User: The target is a MerR family transcriptional regulator from Actinomycetes: MSFYSPGETAEKSGFSIDTLRYYEKIGLLSDIARNAAGRRVFTDDDLAWLHMLRCLRETGMPIAEMLRFSELLRGGEETFKERVELLEAHDRRVEEQIAVLKTQQEHIQWKIGYYRKLT

The starting binder is a nanobody: QLQLVESGGGLVQAGGSMRLSCAASRNIDSYIVGWHRQAPGKQRELVAKIYGSDALYADSVKGRFTISRDNTKNTVYLQMNSLKVEDTAVYYCAAYKLYGWLYYWGQGTQVTVSS

Structure prediction before any mutation:
């Protein structure tokens, strides 16, 4: 298992150090350990979780739902169904976003064609 | 299914020592194993975790607690020294695989530190 400083974790996860601190404060990052020198240490597992948080955030999941998901992950097998339901609901929202972006992309493509004819 | 059973808790005077054991029902070599604790009215918090020979600790127990493992017995230990009244809690053993995020919890063992 590899260990990372807060700075290394920020670099590898793409989050700022301030965001990592905020996530600790609100409970999205919990139980961050310390080494013998008393410095915060992130693990490979913490990085994997941060990559998942990046995916959820960048696809528009609200913080409250991200908090709920993190809570479910710390449960046992009894939370599996709720994990699936939460992610399926979010997947449907992502599908809606893709459809909207595709429509907007078509408008951009029409405009590109319009201007190309004038050159 | 992985089952975890904690033992070794009880009453101890401040400044004393105690060793907790977490016996697993099967091989745990590929698991991250940790001790968590929950004091009355507080949220459960990490105390220590171990993967292979790599051990990490909460700031509140650094230098006083040692986590170790005996793979021949599928058992993880928490040696608690220089105990303080604020160490009073129910101590839980937890295990999960790296990147699996499925926690197996023991039922807990009470530790009470009297002044």
């Amino acid at each position: 298992m590899s260990f990372y400083s807060p700075g290394e974790t920020a670099e590898k996860s793409g989050f700022s150090i301030d965001t990592l601190r905020y996530y600790e404060k609100i409970g999205l990052l919990s139980d961050i350990a310390r080494n013998a020198a008393g410095r915060r240490v992130f693990t490979d597992d913490d990085l994997a979780w941060l990559h998942m948080l990046r995916c959820l955030r960048e696809t528009g999941m609200p913080i409250a739902e991200m908090l709920r998901f993190s809570e479910l992950l710390r449960g046992g097998e009894e939370t599996f169904k709720e994990r699936v339901e939460l992610l399926e609901a979010h997947d449907r929202r992502v599908e809606e976003q893709i459809a909207v972006l595709k429509t907007q992309q078509e408008h951009i493509q029409w405009k590109i064609g319009y201007y190309r004819k004038l050159t | 299914q992985l089952q975890l059973v904690e033992s070794g808790g009880g009453l101890v005077q401040a400044g004393g020592s105690m060793r907790l054991s977490c016996a697993a029902s099967r091989n745990i070599d590929s698991y991250i194993v940790g001790w968590h604790r929950q004091a009355p009215g507080k949220q459960r918090e990490l105390v220590a975790k171990i993967y292979g020979s790599d051990a990490l600790y909460a700031d509140s127990v650094k230098g006083r607690f040692t986590i170790s493992r005996d793979n021949t017995k599928n058992t993880v230990y928490l040696q608690m020294n220089s105990l303080k009244v604020e160490d009073t809690a129910v101590y839980y053993c937890a295990a999960y695989k790296l990147y699996g995020w499925l926690y197996y919890w023991g039922q807990g063992t009470q530790v009470t530190v009297s002044s």

Where does it sit?

Model: Its CDR3 lies against target helices bearing D45, A48, W49, L73, R74, F80 and R83. CDR2 and nearby framework residues meet the target's M1, F3 and the loop from D31 to V41. Numbering is sequential along each chain and follows no antibody scheme. However plausible, these structures and binding effects are computed, not measured.

User: Do Y51F and Y99H together make this a better binder?

Model: No, a worse one, by prediction. In the parent, the best design so far, Y51 in CDR2 touches target M1, while Y99 in CDR3 rests against target D44 and A48 and has a backbone hydrogen bond to D45. The candidate cannot be placed reliably, and neither mutation can be blamed alone.

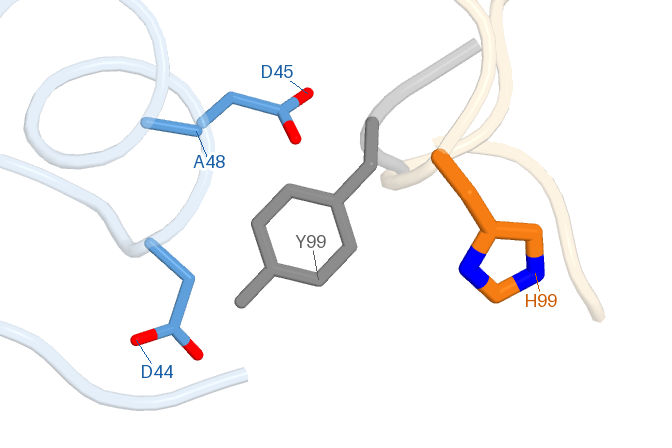
Y99H is shown by target D44, D45 and A48, with the old side chain gray, the new one orange and target residues blue. Dashes in these pictures mark polar contacts in a single prediction; the description keeps to bonds found in a majority of the models.

User: Claim: the Y51A candidate binds better than the parent. Agree or disagree?

Model: Disagree; it is predicted to bind worse. No dependable binding mode emerges. Alanine removes the ring that lies against target M1, so that nonpolar contact probably matters.

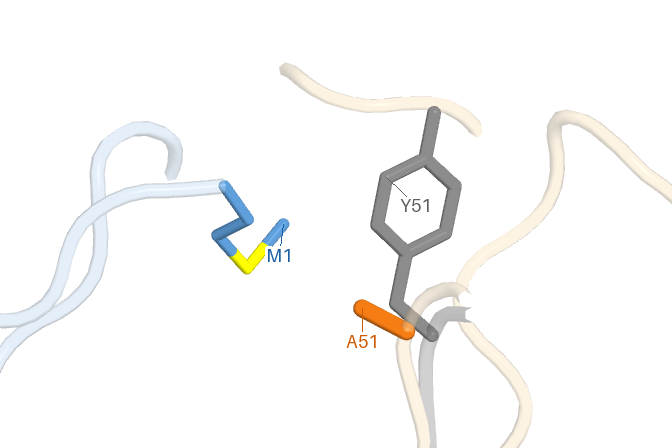
Y51A is shown beside target M1.

User: Is binding enhanced by Y96R?

Model: Yes, predicted binding is enhanced. In CDR3, tyrosine merely leans on target D45, whereas the positively charged arginine forms a salt bridge with it, the likely source of the gain. Binder L56 also picks up target N35. Y96R is carried forward.

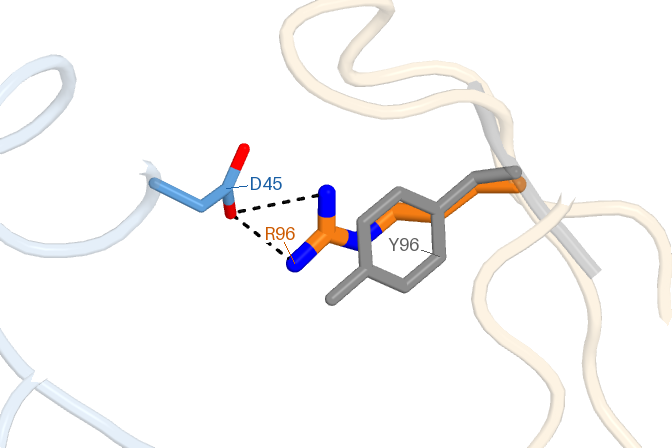
Y96R is shown beside target D45.

User: Would the binder bind better or worse after W101M and Y103N?

Model: Far worse, the predictions say. In the parent's CDR3, W101 nestles against target A48, W49 and L73, with a backbone hydrogen bond to R83, and Y103 lies along target L73 and R74. The candidate has no trustworthy placement, plausibly because two smaller side chains cannot cover the helices as these rings do.

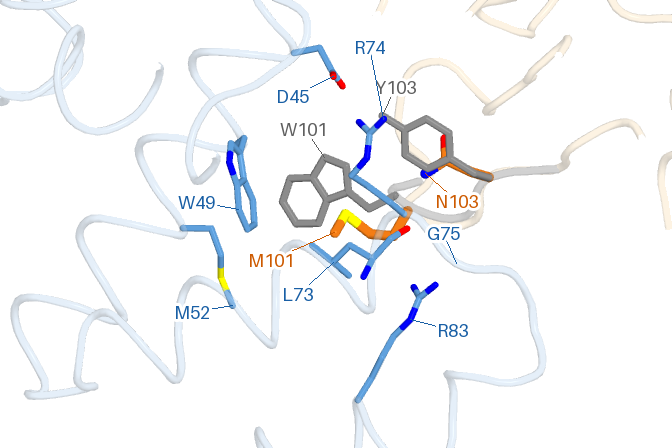
W101M and Y103N are laid onto the parent's pose near target W49, L73, R74 and R83.

User: Explain briefly how I32R changes binding.

Model: It sharply erodes predicted binding. I32 in CDR1 has no consistent target contact in this parent, and the candidate's position is uncertain, so contacts do not explain the loss.

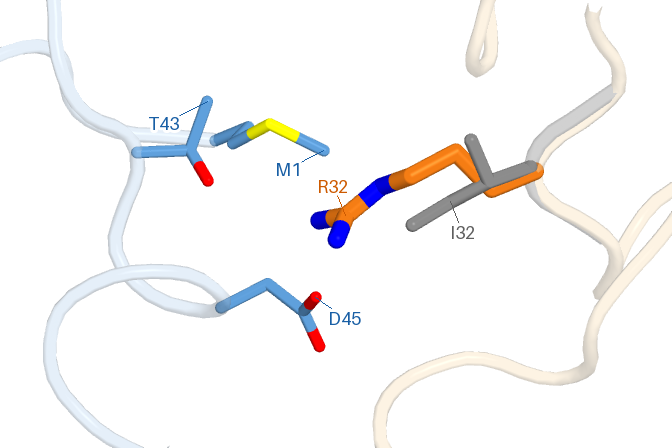
I32R is laid onto the parent's pose near target M1, T43 and D45.

User: Is the candidate with L56I and L98I better, worse or the same as the parent?

Model: Much worse, as modelled, with no settled pose. L56 in CDR2 fits among target F3, A33, N35 and V41, and L98 in CDR3 touches target D45. Isoleucine is similarly greasy but branches nearer the backbone, which may spoil the fit at either site.

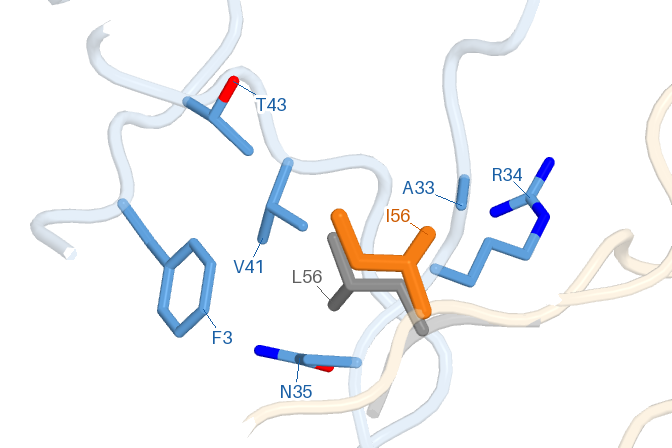
L56I is overlaid on the parent's pose among target F3, A33, N35 and V41.

User: Does D54L make this a better binder?

Model: No, it is expected to be far worse. D54 in CDR2 sits against target F3. Leucine might seem a natural partner for that ring, yet the candidate finds no convincing position. Aspartate may supply a polar interaction or support the loop's shape.

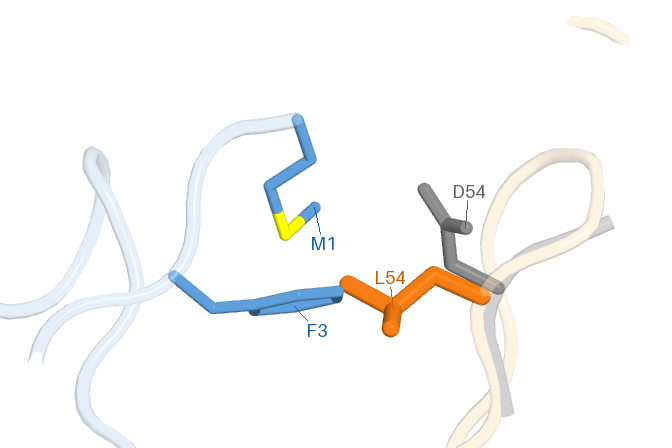
D54L is overlaid on the parent's pose beside target M1 and F3.

User: Claim: Y99R improves on the parent. Agree or disagree?

Model: Disagree; computed binding is much worse. Y99 lies over target D44, D45 and A48, with a backbone hydrogen bond to D45. Despite those nearby acids, arginine yields no reliable pose, suggesting that the tyrosine's fit matters more here than opposite charge.

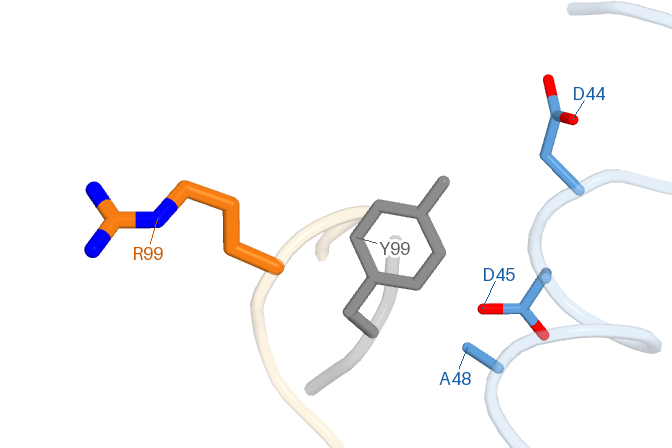
Y99R is laid onto the parent's pose beside target D44, D45 and A48.

User: Is binding enhanced by D54A with L98V?

Model: No, it is greatly diminished in the prediction. Both mutations shorten side chains that touch the target, D54 at F3 and L98 at D45. The new contacts are uncertain, and this candidate alone cannot separate the two effects.

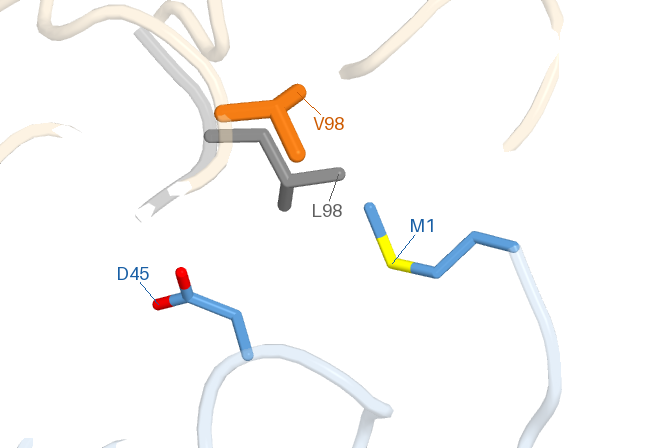
L98V is overlaid on the parent's pose near target M1 and D45.

User: Would binding be better or worse after L102D?

Model: Better, by prediction. The CDR3 leucine touches target G76, E77 and F80. Aspartate keeps F80 and forms a salt bridge with target R83, which probably outweighs the loss of binder W101's backbone hydrogen bond to that arginine. Binder Q1 and Y104 also reach target E77, and binder I32 reaches target D45. L102D joins the parent.

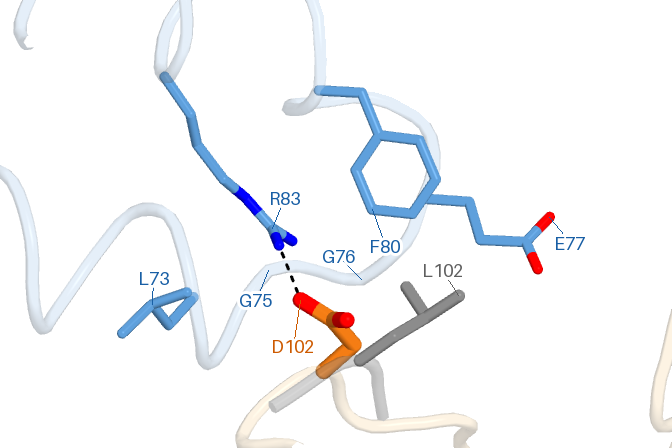
L102D is shown with target G76, E77, F80 and R83.

User: Explain briefly how Y51F alone changes binding.

Model: It leaves predicted binding about as it is, so the parent stays. Phenylalanine keeps the contact with target M1, although binder Q1 loses target E77. The hydroxyl looks dispensable, which points to Y99H as the trouble in the first candidate, albeit on a different parent.

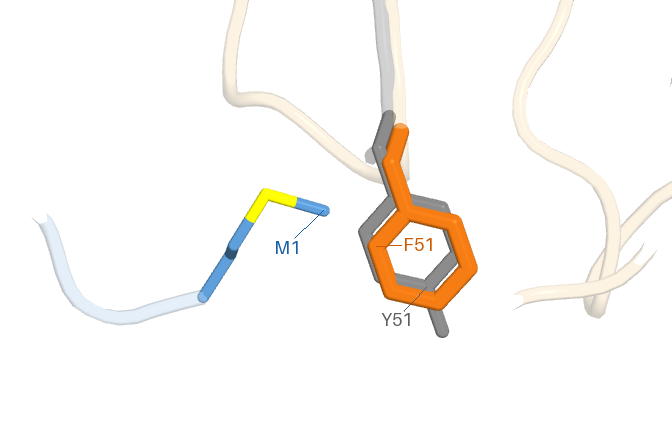
Y51F is shown beside target M1.

User: Is L98V alone better, worse or the same?

Model: About the same, as computed, and it is not kept. Valine touches target M1 where leucine touches D45. This tolerance suggests that D54A causes the loss in the earlier pairing.

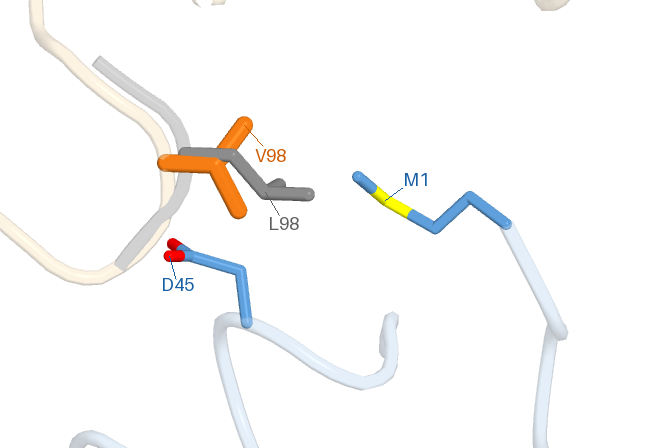
L98V is shown with target M1 and D45.

User: Do L98I and Y103K make this a better binder?

Model: No, a far worse one is predicted, with no clear placement. In this parent, Y103 hydrogen-bonds to target D31 and R74 and lies against R74. Lysine removes the ring and could bring a positive charge near that arginine. However, L98I appears in both this and another poor candidate, so it may contribute.

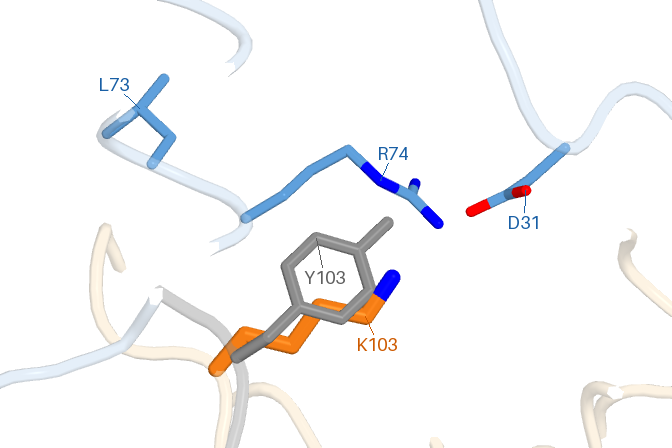
Y103K is laid onto the parent's pose near target D31, L73 and R74.

User: Claim: G100V with D102N binds better than the parent. Agree or disagree?

Model: Agree, it is modelled to bind better. In CDR3, glycine only grazes target D45, and valine only grazes target L73. Asparagine stays against target F80 and replaces the salt bridge to R83 with a hydrogen bond. These contacts do not clearly explain the gain. Both mutations are carried forward.

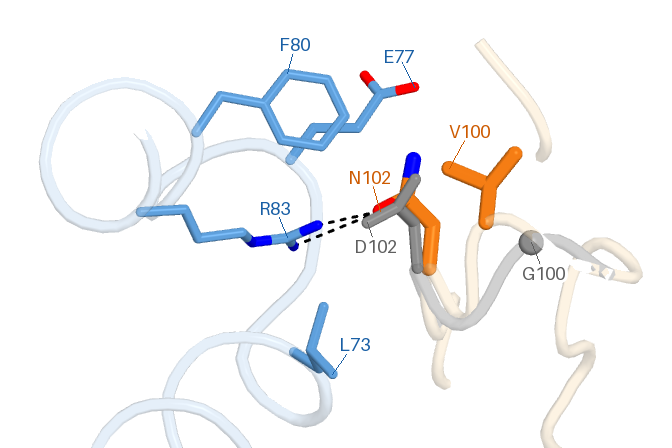
G100V and D102N are shown with target L73, E77, F80 and R83.

User: Is binding enhanced by L56Q?

Model: No, predicted binding is diminished. Glutamine retains target F3, A33 and V41 but loses R34 and N35. A polar amide probably suits this largely nonpolar patch less well than leucine.

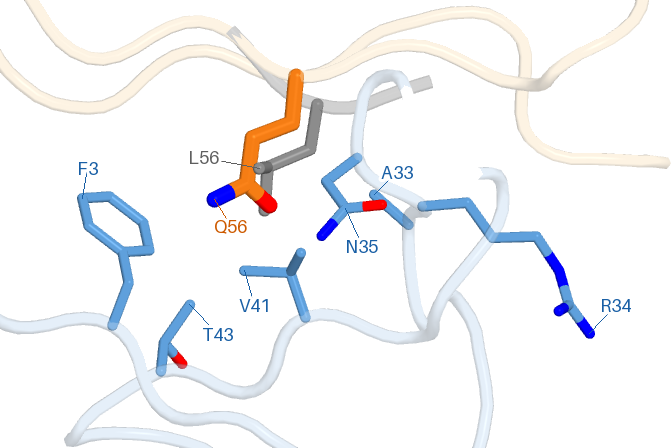
L56Q is shown among target F3, A33, R34, N35 and V41.

User: Would binding be better or worse after Y99H and Y103S?

Model: Far worse, according to the prediction, which leaves the pose unresolved. Histidine alters the ring lying over target D44, D45 and A48, and serine is probably too short to link target D31 and R74 as Y103 does. Either could be costly.

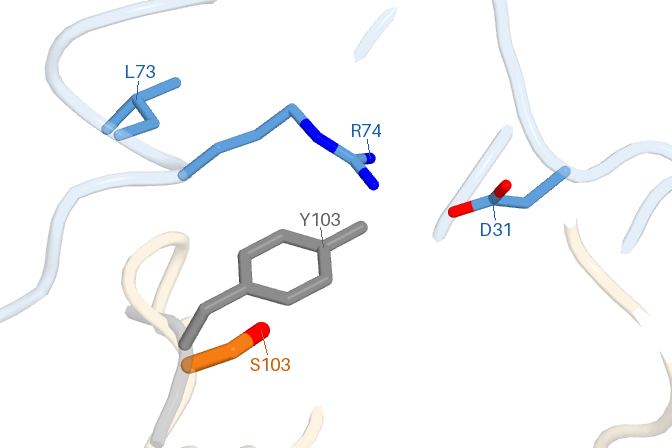
Y103S is overlaid on the parent's pose near target D31, L73 and R74.

User: Explain briefly how A55Y changes binding.

Model: It severely erodes computed binding. Neither residue at this CDR2 position holds a steady target contact, so the interface offers no explanation. The bulky ring might disturb the loop carrying binder D54 and L56.

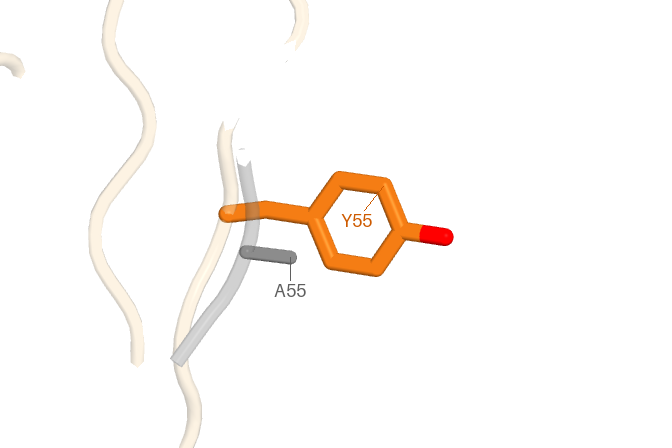
A55Y is shown with no target residue close enough to draw.

User: Is Y51F with N102D better, worse or the same as the parent?

Model: Better, as predicted, and both are kept. F51 touches target M1 as tyrosine does. Aspartate gives up asparagine's contact with target F80 but turns the hydrogen bond to R83 back into a salt bridge. Since Y51F alone is about neutral on an earlier parent, the restored charge is the likelier cause.

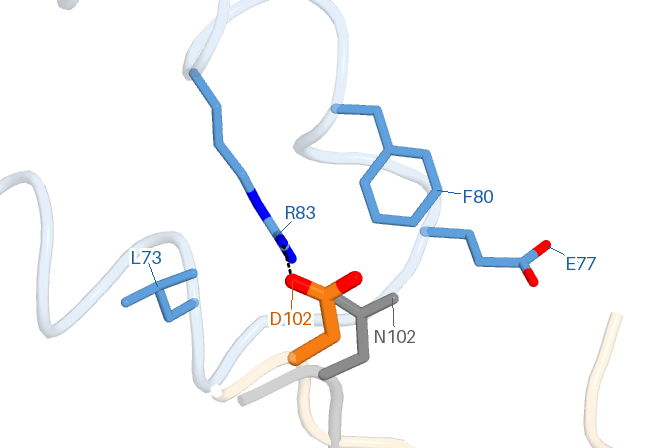
N102D is shown with target L73, E77, F80 and R83.

User: Which design is best overall?

Model: That last candidate, carrying Y51F, Y96R, G100V and L102D, is predicted to bind far better than the start. It differs from the neutral Y51F candidate only by G100V, so valine appears to help despite its slight contact.

Its sequence is: QLQLVESGGGLVQAGGSMRLSCAASRNIDSYIVGWHRQAPGKQRELVAKIFGSDALYADSVKGRFTISRDNTKNTVYLQMNSLKVEDTAVYYCAARKLYVWDYYWGQGTQVTVSS

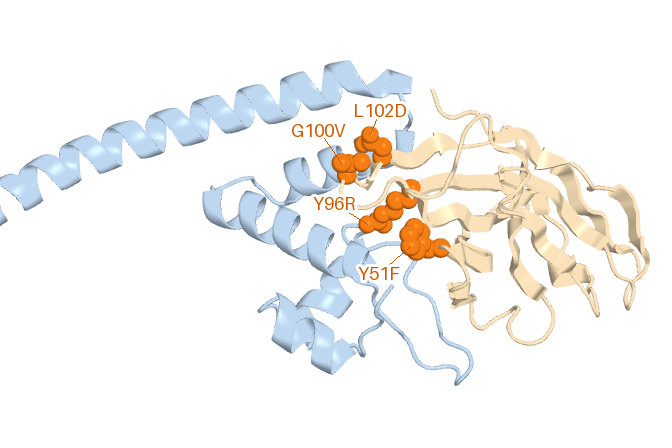
The final complex is shown with the target pale blue, the binder pale orange and side chains that differ from the start as orange spheres.

User: What does this target want from a binder?

Model: The predictions favor well-placed charges in CDR3: arginine at 96 for target D45 and aspartate at 102 for target R83. Around them, they favor valine at 100 and keeping the aromatics, with Y99 over target D45 and A48, W101 against target A48, W49 and M52, and Y103 linking target D31 and R74. The evidence for W101 and Y103 comes only from paired mutations.

In CDR2, they favor phenylalanine or tyrosine at 51 for target M1, leucine at 56 for target F3, A33 and V41, and aspartate at 54, which in the final model touches target F3 and hydrogen-bonds to the backbone of M1.

They argue against arginine at 32 or 99, alanine at 51, leucine at 54, tyrosine at 55 and glutamine at 56. A nearby target acid is not reason enough to add positive charge, and a position without target contacts is not necessarily free to change.